Scientist: The target is the addiction module HigA family antidote from Pseudomonadota.

Target sequence: MNPIDGLRPVHPGEILCEDFLVPLGLSVNALAHALRVPATRLHEVVKERRAVTPDTALRLARYFGADAQSWLIFRPAST

Starting antibody Fv, with heavy (HC) and light (LC) chains each numbered sequentially: VH: EVQLVESGGGLVQPGGSLRLSCAASGFTLSNYRMNWVRQAPGKGLEWVSYINEEGEIIYYADSVKGRFTISRDNAKNSLYLQMNSLRAEDTAVYYCARDSDPDDYPPGSLPFEYWGQGTLVTVSS VL: DIVMTQSPLSLPVTPGEPASISCRSSQSLVDIDGYNFLDWYLQKPGQSPQLLIYLASNRASGVPDRFSGSGSGTDFTLKISRVEAEDVGVYYCMQDTKRFTFGQGTRLEIK

This is the structural model for those sequences.
Amino acid sequence: MNPIDGLRPVHPGEILCEDFLVPLGLSVNALAHALRVPATRLHEVVKERRAVTPDTALRLARYFGADAQSWLIFRPAST
Amino acid sequence: EVQLVESGGGLVQPGGSLRLSCAASGFTLSNYRMNWVRQAPGKGLEWVSYINEEGEIIYYADSVKGRFTISRDNAKNSLYLQMNSLRAEDTAVYYCARDSDPDDYPPGSLPFEYWGQGTLVTVSS
Amino acid sequence: DIVMTQSPLSLPVTPGEPASISCRSSQSLVDIDGYNFLDWYLQKPGQSPQLLIYLASNRASGVPDRFSGSGSGTDFTLKISRVEAEDVGVYYCMQDTKRFTFGQGTRLEIK
């Protein structure tokens, strides 16, 4: 029972898909190839079934020029 | 040989509890995502719950959220479903299902290739 | 939640004749890579479900080539070119985008 019912965690896969892949027209397979990570692993992140590992977070940060730490946490959605 | 064997089903009164187990053999459970799927008598399949390899990411169907708890013990190669506050509509055969080996399927597709035989839960007065 | 709707719900077929089962989703199942996350399962009488088709159109290992899947986005079809007695059972589509949702099932029977 949690009193913060107005907040929901946002998996980094939602951010990856909606804020990066879709706007850039970049497929999950193409990104996995560029990052040199297994494509199945990255698809599972996008499907919100796998957490982002520190290694993958660093690769994402290098590729997109963003902070690696932001990929390691579930962010609450604003209401 | 990949095998999944469910156990722990039985007859229970409404409001009661049961703990289902799924014993895995022929593979290392910690490498796979696991699911529970149920089927009420004469009815269709209903997905119940998902747990990833490490137990960090867990999902439930709305119909069971707050009453059921999925867990895994990778050292025992076993998956569990704790069912509390049982209702008549929870009467079903419960299957555990394992996804596929990533090497056998295209990226992004890990269908439920392996299913146990199921265990019957009957919730009745 | 994504709703999966199958039709027909009951499908009597004469042996050797074709059969077609429709599955429709309330939201698109195709991703940016062009994958359609739609699987088909068969549950034969008294058995656990078994995988038939994955990614809308790919046959699982050991599935006869008389089974074929097609479709994209929200509309999908499973076809059996020549129904055999061993094909009797209930056919389920399932979406596999983030969560998992089964259709209500199509019972195929020999008449």

Colleague: Every structure and outcome here is a model's prediction rather than a measurement.

Scientist: Do LC D33R and LC F37L leave binding better or worse than at the start?

Colleague: Far worse, by prediction. LC D33, in CDR-L1, hydrogen-bonds to target S27 and N29 and the V28 and N29 backbone, while LC F37 rests against target K47. The mutant cannot be placed reliably. Arginine probably cannot replace aspartate as a hydrogen-bond acceptor, though either mutation could be responsible.

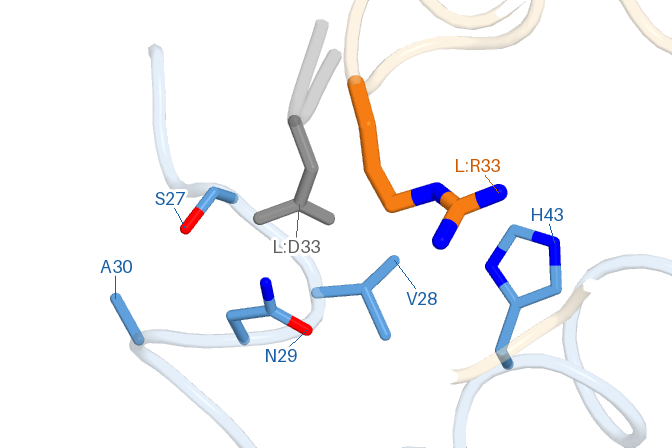
LC D33R near target S27, V28 and N29, with the old side chain gray, the new one orange and target residues blue. Here and below, any dashes link polar atoms that lie close in one sampled model; the text follows the consensus of the predictions, so the two can differ.

Scientist: Is binding worse or better with HC I57L and HC L110W?

Colleague: Predicted better, so both carry forward. In CDR-H2, the leucine keeps target R49 and R50 and trades A51 for H11 and P76. In CDR-H3, the larger tryptophan keeps target T40 and E44 and adds H43, K47 and R49. Broader packing may explain the gain.

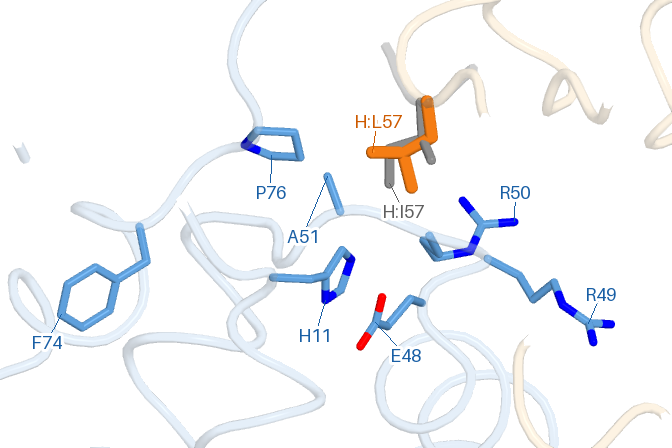
HC I57L near target H11, R49, R50 and P76.

Scientist: True or false: HC L57I with HC D99M would boost affinity.

Colleague: False; predicted affinity falls below the best design so far. Isoleucine loses target H11 and P76, and HC W110 loses target R49. Either residue at HC 99, in CDR-H3, only grazes that arginine, so lost packing is the more visible explanation.

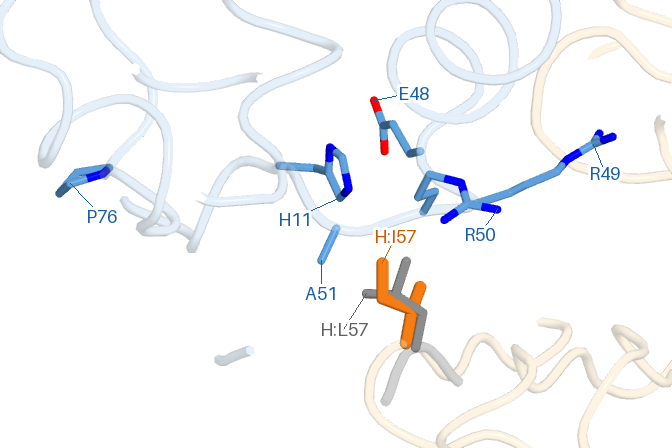
HC L57I near target H11, R49, R50 and P76.

Scientist: Would HC D99M with LC D96W be worth keeping?

Colleague: No, predicted binding declines sharply. LC D96, in CDR-L3, forms a salt bridge with target K47, and its backbone hydrogen-bonds to K47 and R49. The mutations remove negative charge beside these basic residues and add bulk, but no dependable structure emerges to show what matters.

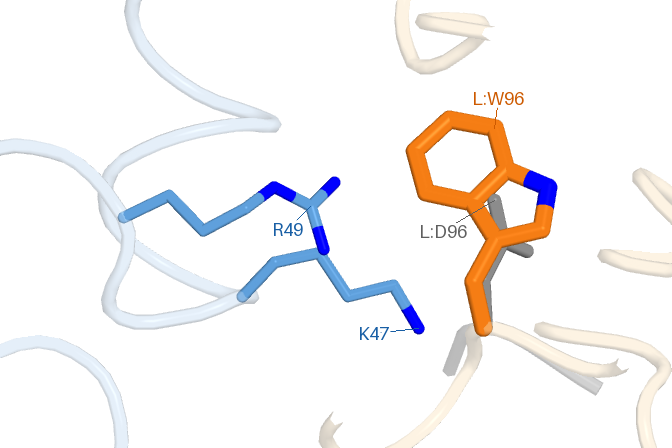
LC D96W near target K47 and R49.

Scientist: Would HC Y59P with LC D96W be a gain or a loss?

Colleague: A large predicted loss. HC Y59, in CDR-H2, lies against target E48 and hydrogen-bonds to its backbone. Proline has no hydroxyl for that bond, and tryptophan cannot form the salt bridge to target K47. Again the complex is too uncertain to read.

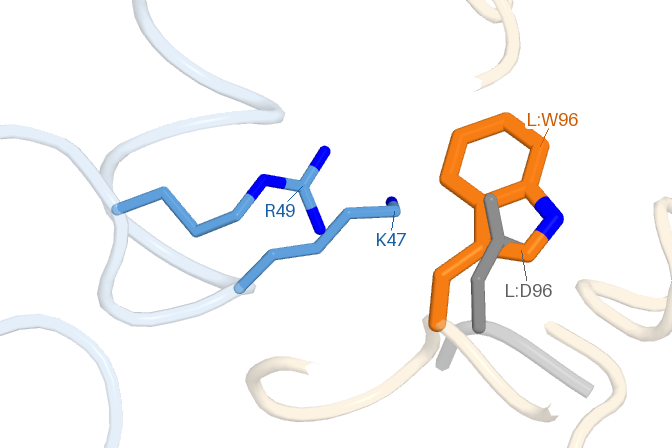
LC D96W beside target K47 and R49.

Scientist: Tell me whether HC L57I, LC I32N and LC D96W leave binding better or worse.

Colleague: Worse in the model. The CDR-L1 asparagine trades packing on target G25 and L26 for a hydrogen bond to L26's backbone. The tryptophan merely leans on target K47, LC K98 loses its salt bridge to target E48, and the isoleucine loses target H11, R49 and P76.

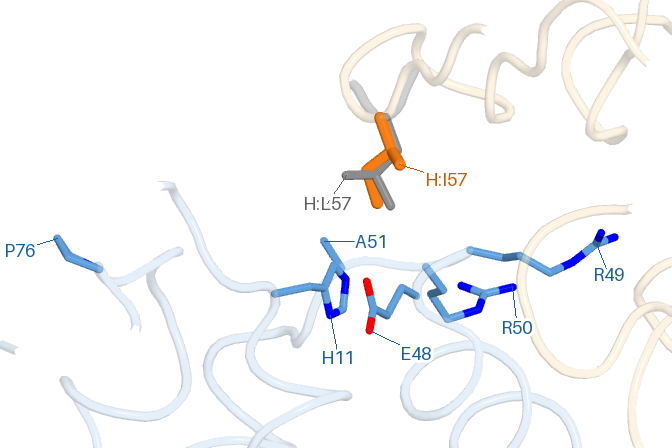
HC L57I beside target H11, R49, R50 and A51.

Scientist: Is binding worse or better with HC P107G and HC W110I?

Colleague: Predicted better, and this becomes the best design so far. Both CDR-H3 positions actually give up packing: the proline's on target A39 and H43, and the tryptophan's whole patch. However, HC S109 now hydrogen-bonds to target E44 through side chain and backbone, and HC P102 settles against E44. A more flexible, less bulky loop may seat better.

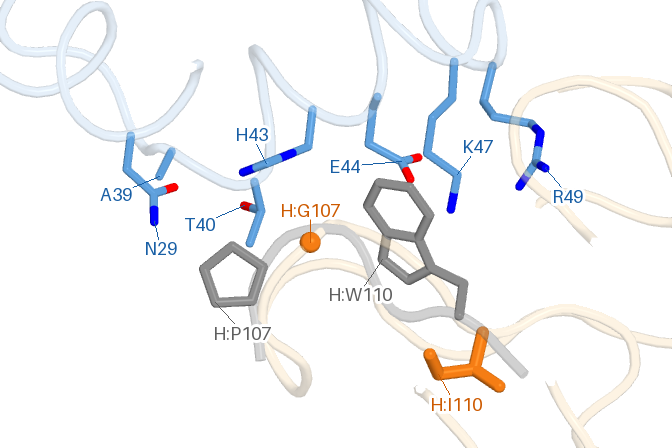
HC W110I and HC P107G near target T40, H43 and E44.

Scientist: True or false: HC L57I with LC D96W would now raise affinity.

Colleague: False; predicted affinity drops steeply. HC L57, which now also reaches target F74, gives way to an isoleucine touching only R50 and A51. The tryptophan removes the salt bridge to target K47, and LC K98 again loses target E48, suggesting that bulk disturbs the neighboring loop residues.

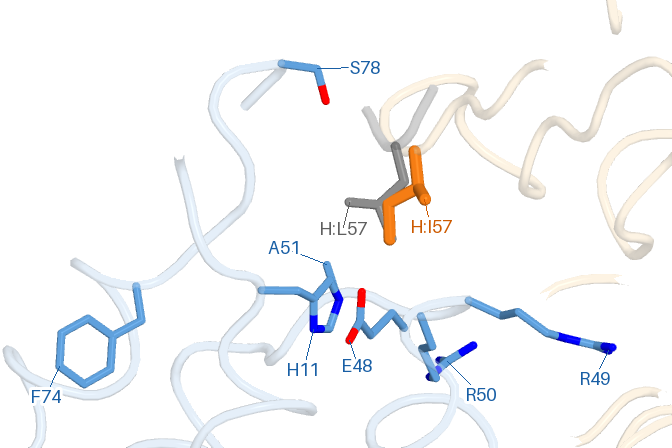
HC L57I near target H11, R49, R50 and F74.

Scientist: Would HC Y59N with LC F100E be worth adopting?

Colleague: No, predicted binding declines. The CDR-L3 glutamate keeps the phenylalanine's contact with target R49 and adds a salt bridge. But the short asparagine lets go of target E48, and HC Y50's hydrogen bond shifts from target R49's backbone to E48's. The new charge pair apparently cannot offset the other changes.

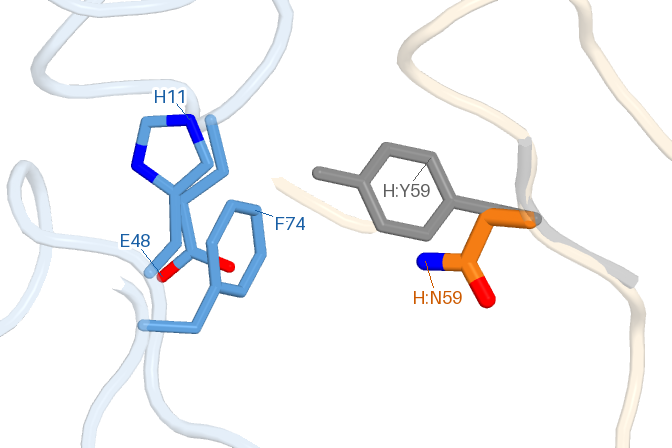
HC Y59N near target E48.

Scientist: Are HC L57I, HC G108L and LC I32N a gain or a loss?

Colleague: A predicted loss. The CDR-H3 leucine adds packing on target H43 and a backbone hydrogen bond to T40, and the asparagine bonds to target L26. Yet HC S109 and HC P102 both leave target E44, and the isoleucine misses H11 and F74, which may cost more.

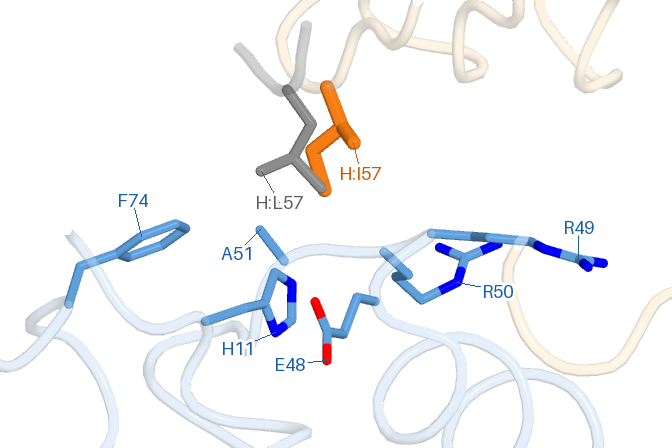
HC L57I among target H11, R49, R50 and F74.

Scientist: Do HC R33Y and LC D33L leave binding better or worse?

Colleague: Far worse in the prediction, with no trustworthy placement. HC R33, in CDR-H1, forms a salt bridge with target E44, which tyrosine cannot. Leucine cannot accept LC D33's hydrogen bonds around target S27 and N29. Either loss could be decisive.

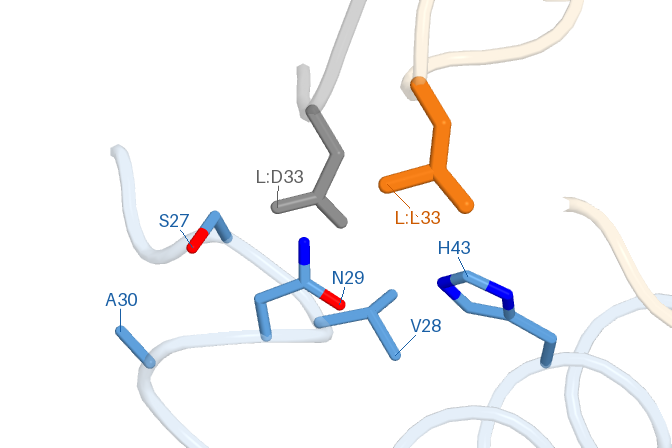
LC D33L near target S27, V28 and N29.

Scientist: Is binding worse or better with LC D31H and LC D96Q?

Colleague: Predicted worse. The CDR-L1 aspartate only brushes target H43, whereas histidine contacts V28. Glutamine hydrogen-bonds to target K47 and R49 but gives up the salt bridge. LC K98 also loses its packing on target K47 and its bond to R49, which may contribute.

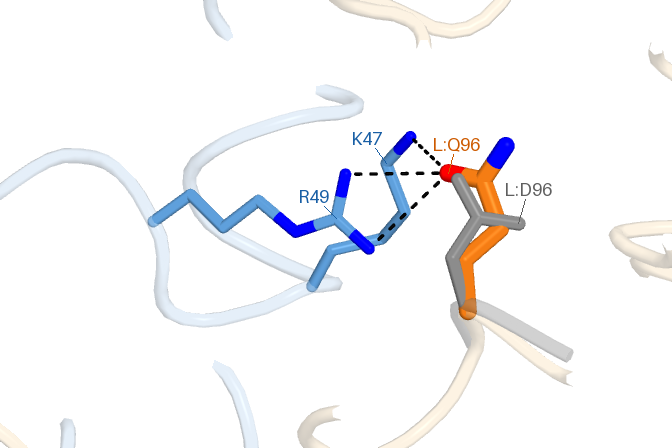
LC D96Q near target K47 and R49.

Scientist: True or false: HC N52D with LC D96S would boost affinity.

Colleague: False; predicted affinity stays about level, so neither is kept. HC 52, in CDR-H2, hardly reaches target R49 either way. Serine loses both links to target K47 but retains the backbone bond to R49, and LC K98 holds its contacts. Small size here may matter more than charge, unless the new aspartate compensates.

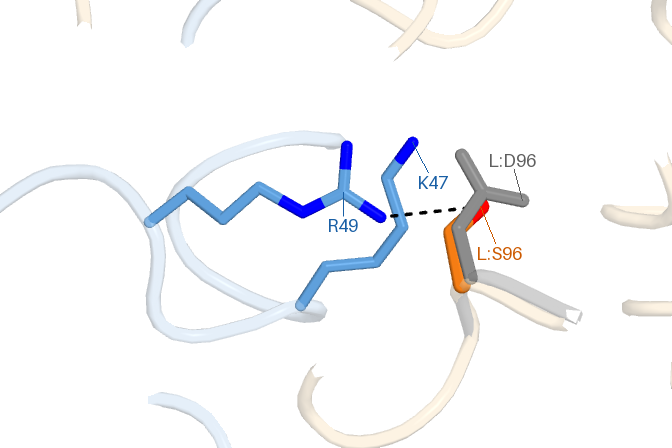
LC D96S near target K47 and R49.

Scientist: Would LC K98L with LC R99L be worth keeping?

Colleague: No, predicted binding falls a long way. Both CDR-L3 residues form salt bridges with target E48, and leucines cannot. The backbone bond to target R49 moves from LC 98 to LC 99, but packing on K47 disappears. This acidic spot seems to want a positive partner.

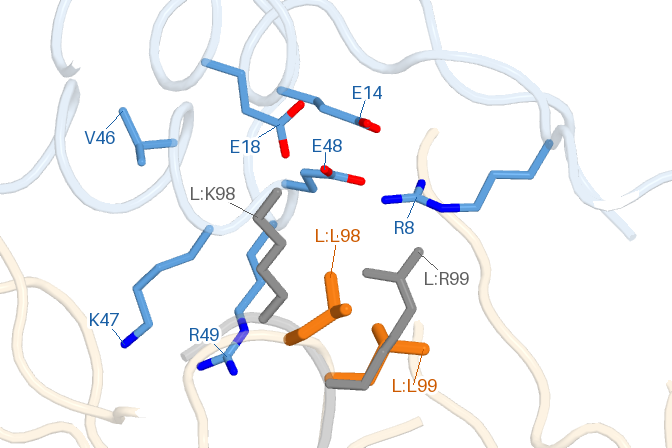
LC K98L and LC R99L near target K47, E48 and R49.

Scientist: Would LC D33G with LC K98R be a gain or a loss?

Colleague: A large predicted loss. Arginine keeps the salt bridge to target E48 and adds one to E18, though it leaves K47 and R49. Glycine erases the hydrogen-bond network around target S27 and N29. I suspect the glycine, given the other LC D33 mutants, but it is never tested alone.

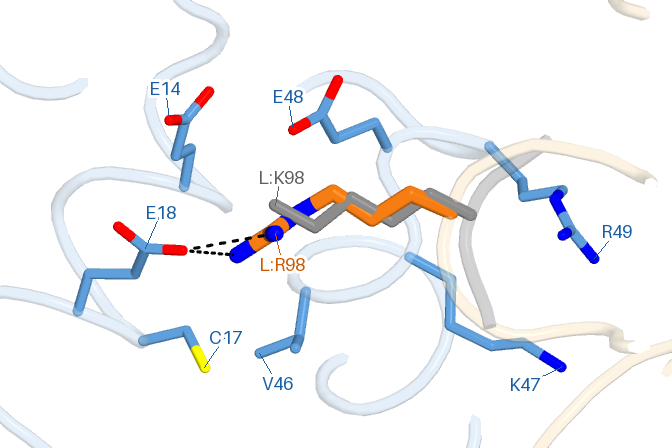
LC K98R near target E14, E18 and E48.

Scientist: With HC L57I, HC G107P and LC I32N, does the antibody hold the target better or worse than the best design so far?

Colleague: Worse, as modelled. The asparagine again bonds to target L26's backbone, but the isoleucine loses target H11, R49 and F74. Proline makes only glancing contacts, as glycine does, and HC P102 comes off target E44, perhaps because the loop stiffens.

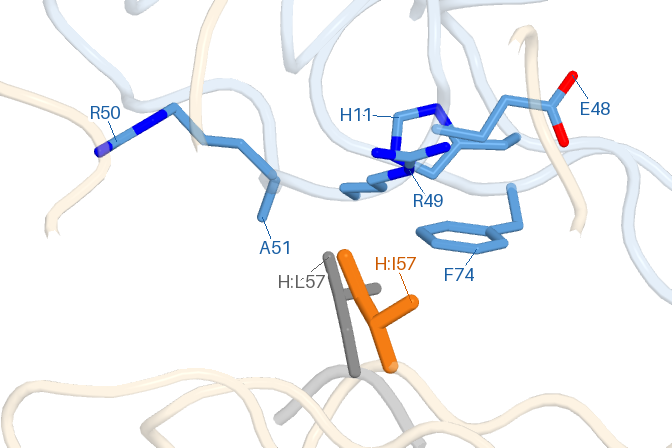
HC L57I near target H11, R49, A51 and F74.

Scientist: Is binding worse or better with HC D103E, HC G107A and LC I32N?

Colleague: Predicted better, so all three carry forward. Alanine's methyl group rests on target H43, which glycine only skims. Asparagine swaps packing on target L26 for a bond to its backbone and stays against S27. The CDR-H3 glutamate grazes target R41 instead of T40. The credit cannot be divided, especially as LC I32N also appears in losing combinations.

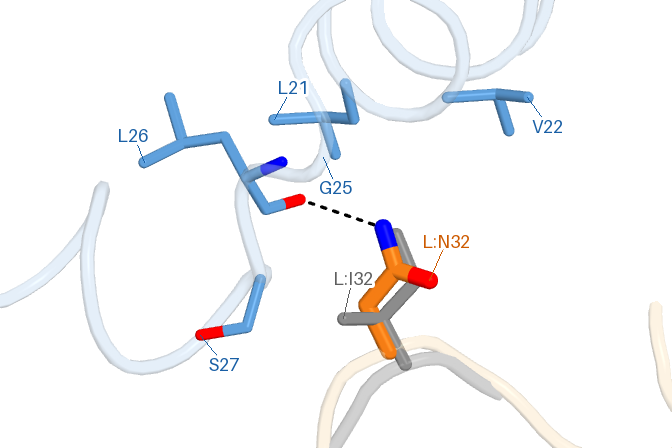
LC I32N near target G25, L26 and S27.

Scientist: True or false: HC A107Y, LC Y35H and LC D96Q would raise affinity.

Colleague: False; predicted affinity drops far below the best design so far. The new tyrosine reaches only target H43, as alanine does, while the CDR-L1 histidine largely loses that contact. Glutamine replaces the target K47 salt bridge with hydrogen bonds. HC S109 loses its side-chain bond to target E44, and LC K98 its packing on K47 and E48, suggesting disruption across several loops.

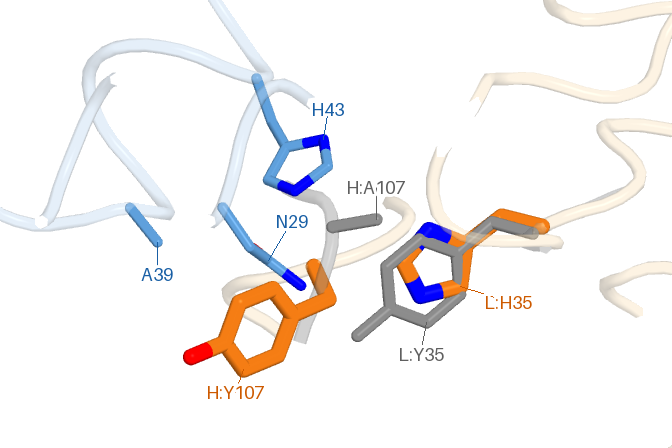
HC A107Y and LC Y35H near target N29, A39 and H43.

Scientist: Which design is best overall?

Colleague: The one from step 17, carrying HC I57L, D103E, P107A and L110I with LC I32N. It is predicted to bind far better than the start, with a confidently modelled interface.

Final sequence: VH: EVQLVESGGGLVQPGGSLRLSCAASGFTLSNYRMNWVRQAPGKGLEWVSYINEEGELIYYADSVKGRFTISRDNAKNSLYLQMNSLRAEDTAVYYCARDSDPEDYPAGSIPFEYWGQGTLVTVSS VL: DIVMTQSPLSLPVTPGEPASISCRSSQSLVDNDGYNFLDWYLQKPGQSPQLLIYLASNRASGVPDRFSGSGSGTDFTLKISRVEAEDVGVYYCMQDTKRFTFGQGTRLEIK

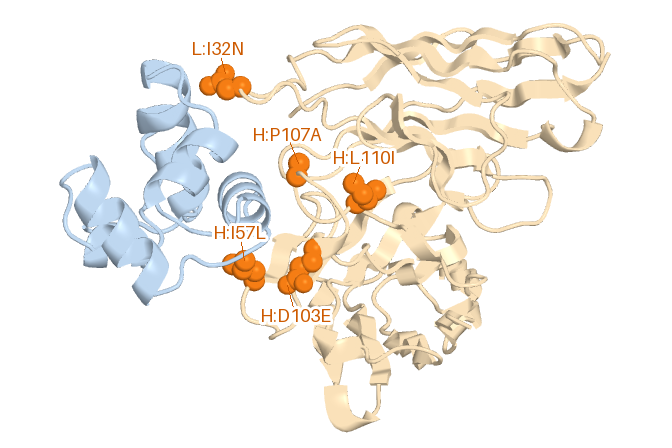
The whole final complex, with the target pale blue, the binder pale orange and side chains differing from the start as orange spheres.

Scientist: What does this target want from a binder?

Colleague: The predictions favor compact hydrogen-bonding residues, LC N32 and especially LC D33, along target L26 to N29. Target E44 suits positive HC R33 and polar HC S109, while E48 suits positive LC K98 and R99. Aromatic HC Y50 and Y59 and LC Y35, F37 and F100 cover target H43 and K47 to R49. Leucine at HC 57 reaches target H11, and a small residue at HC 107 fits beside H43. LC 96 does best with aspartate or perhaps serine.

The predictions discourage replacing LC D33, removing the positive pair at target E48, putting tryptophan or glutamine at LC 96, returning HC 57 to isoleucine, and adding CDR-H3 bulk that costs the bonds to target E44. Every step combines mutations, so these preferences remain inferences.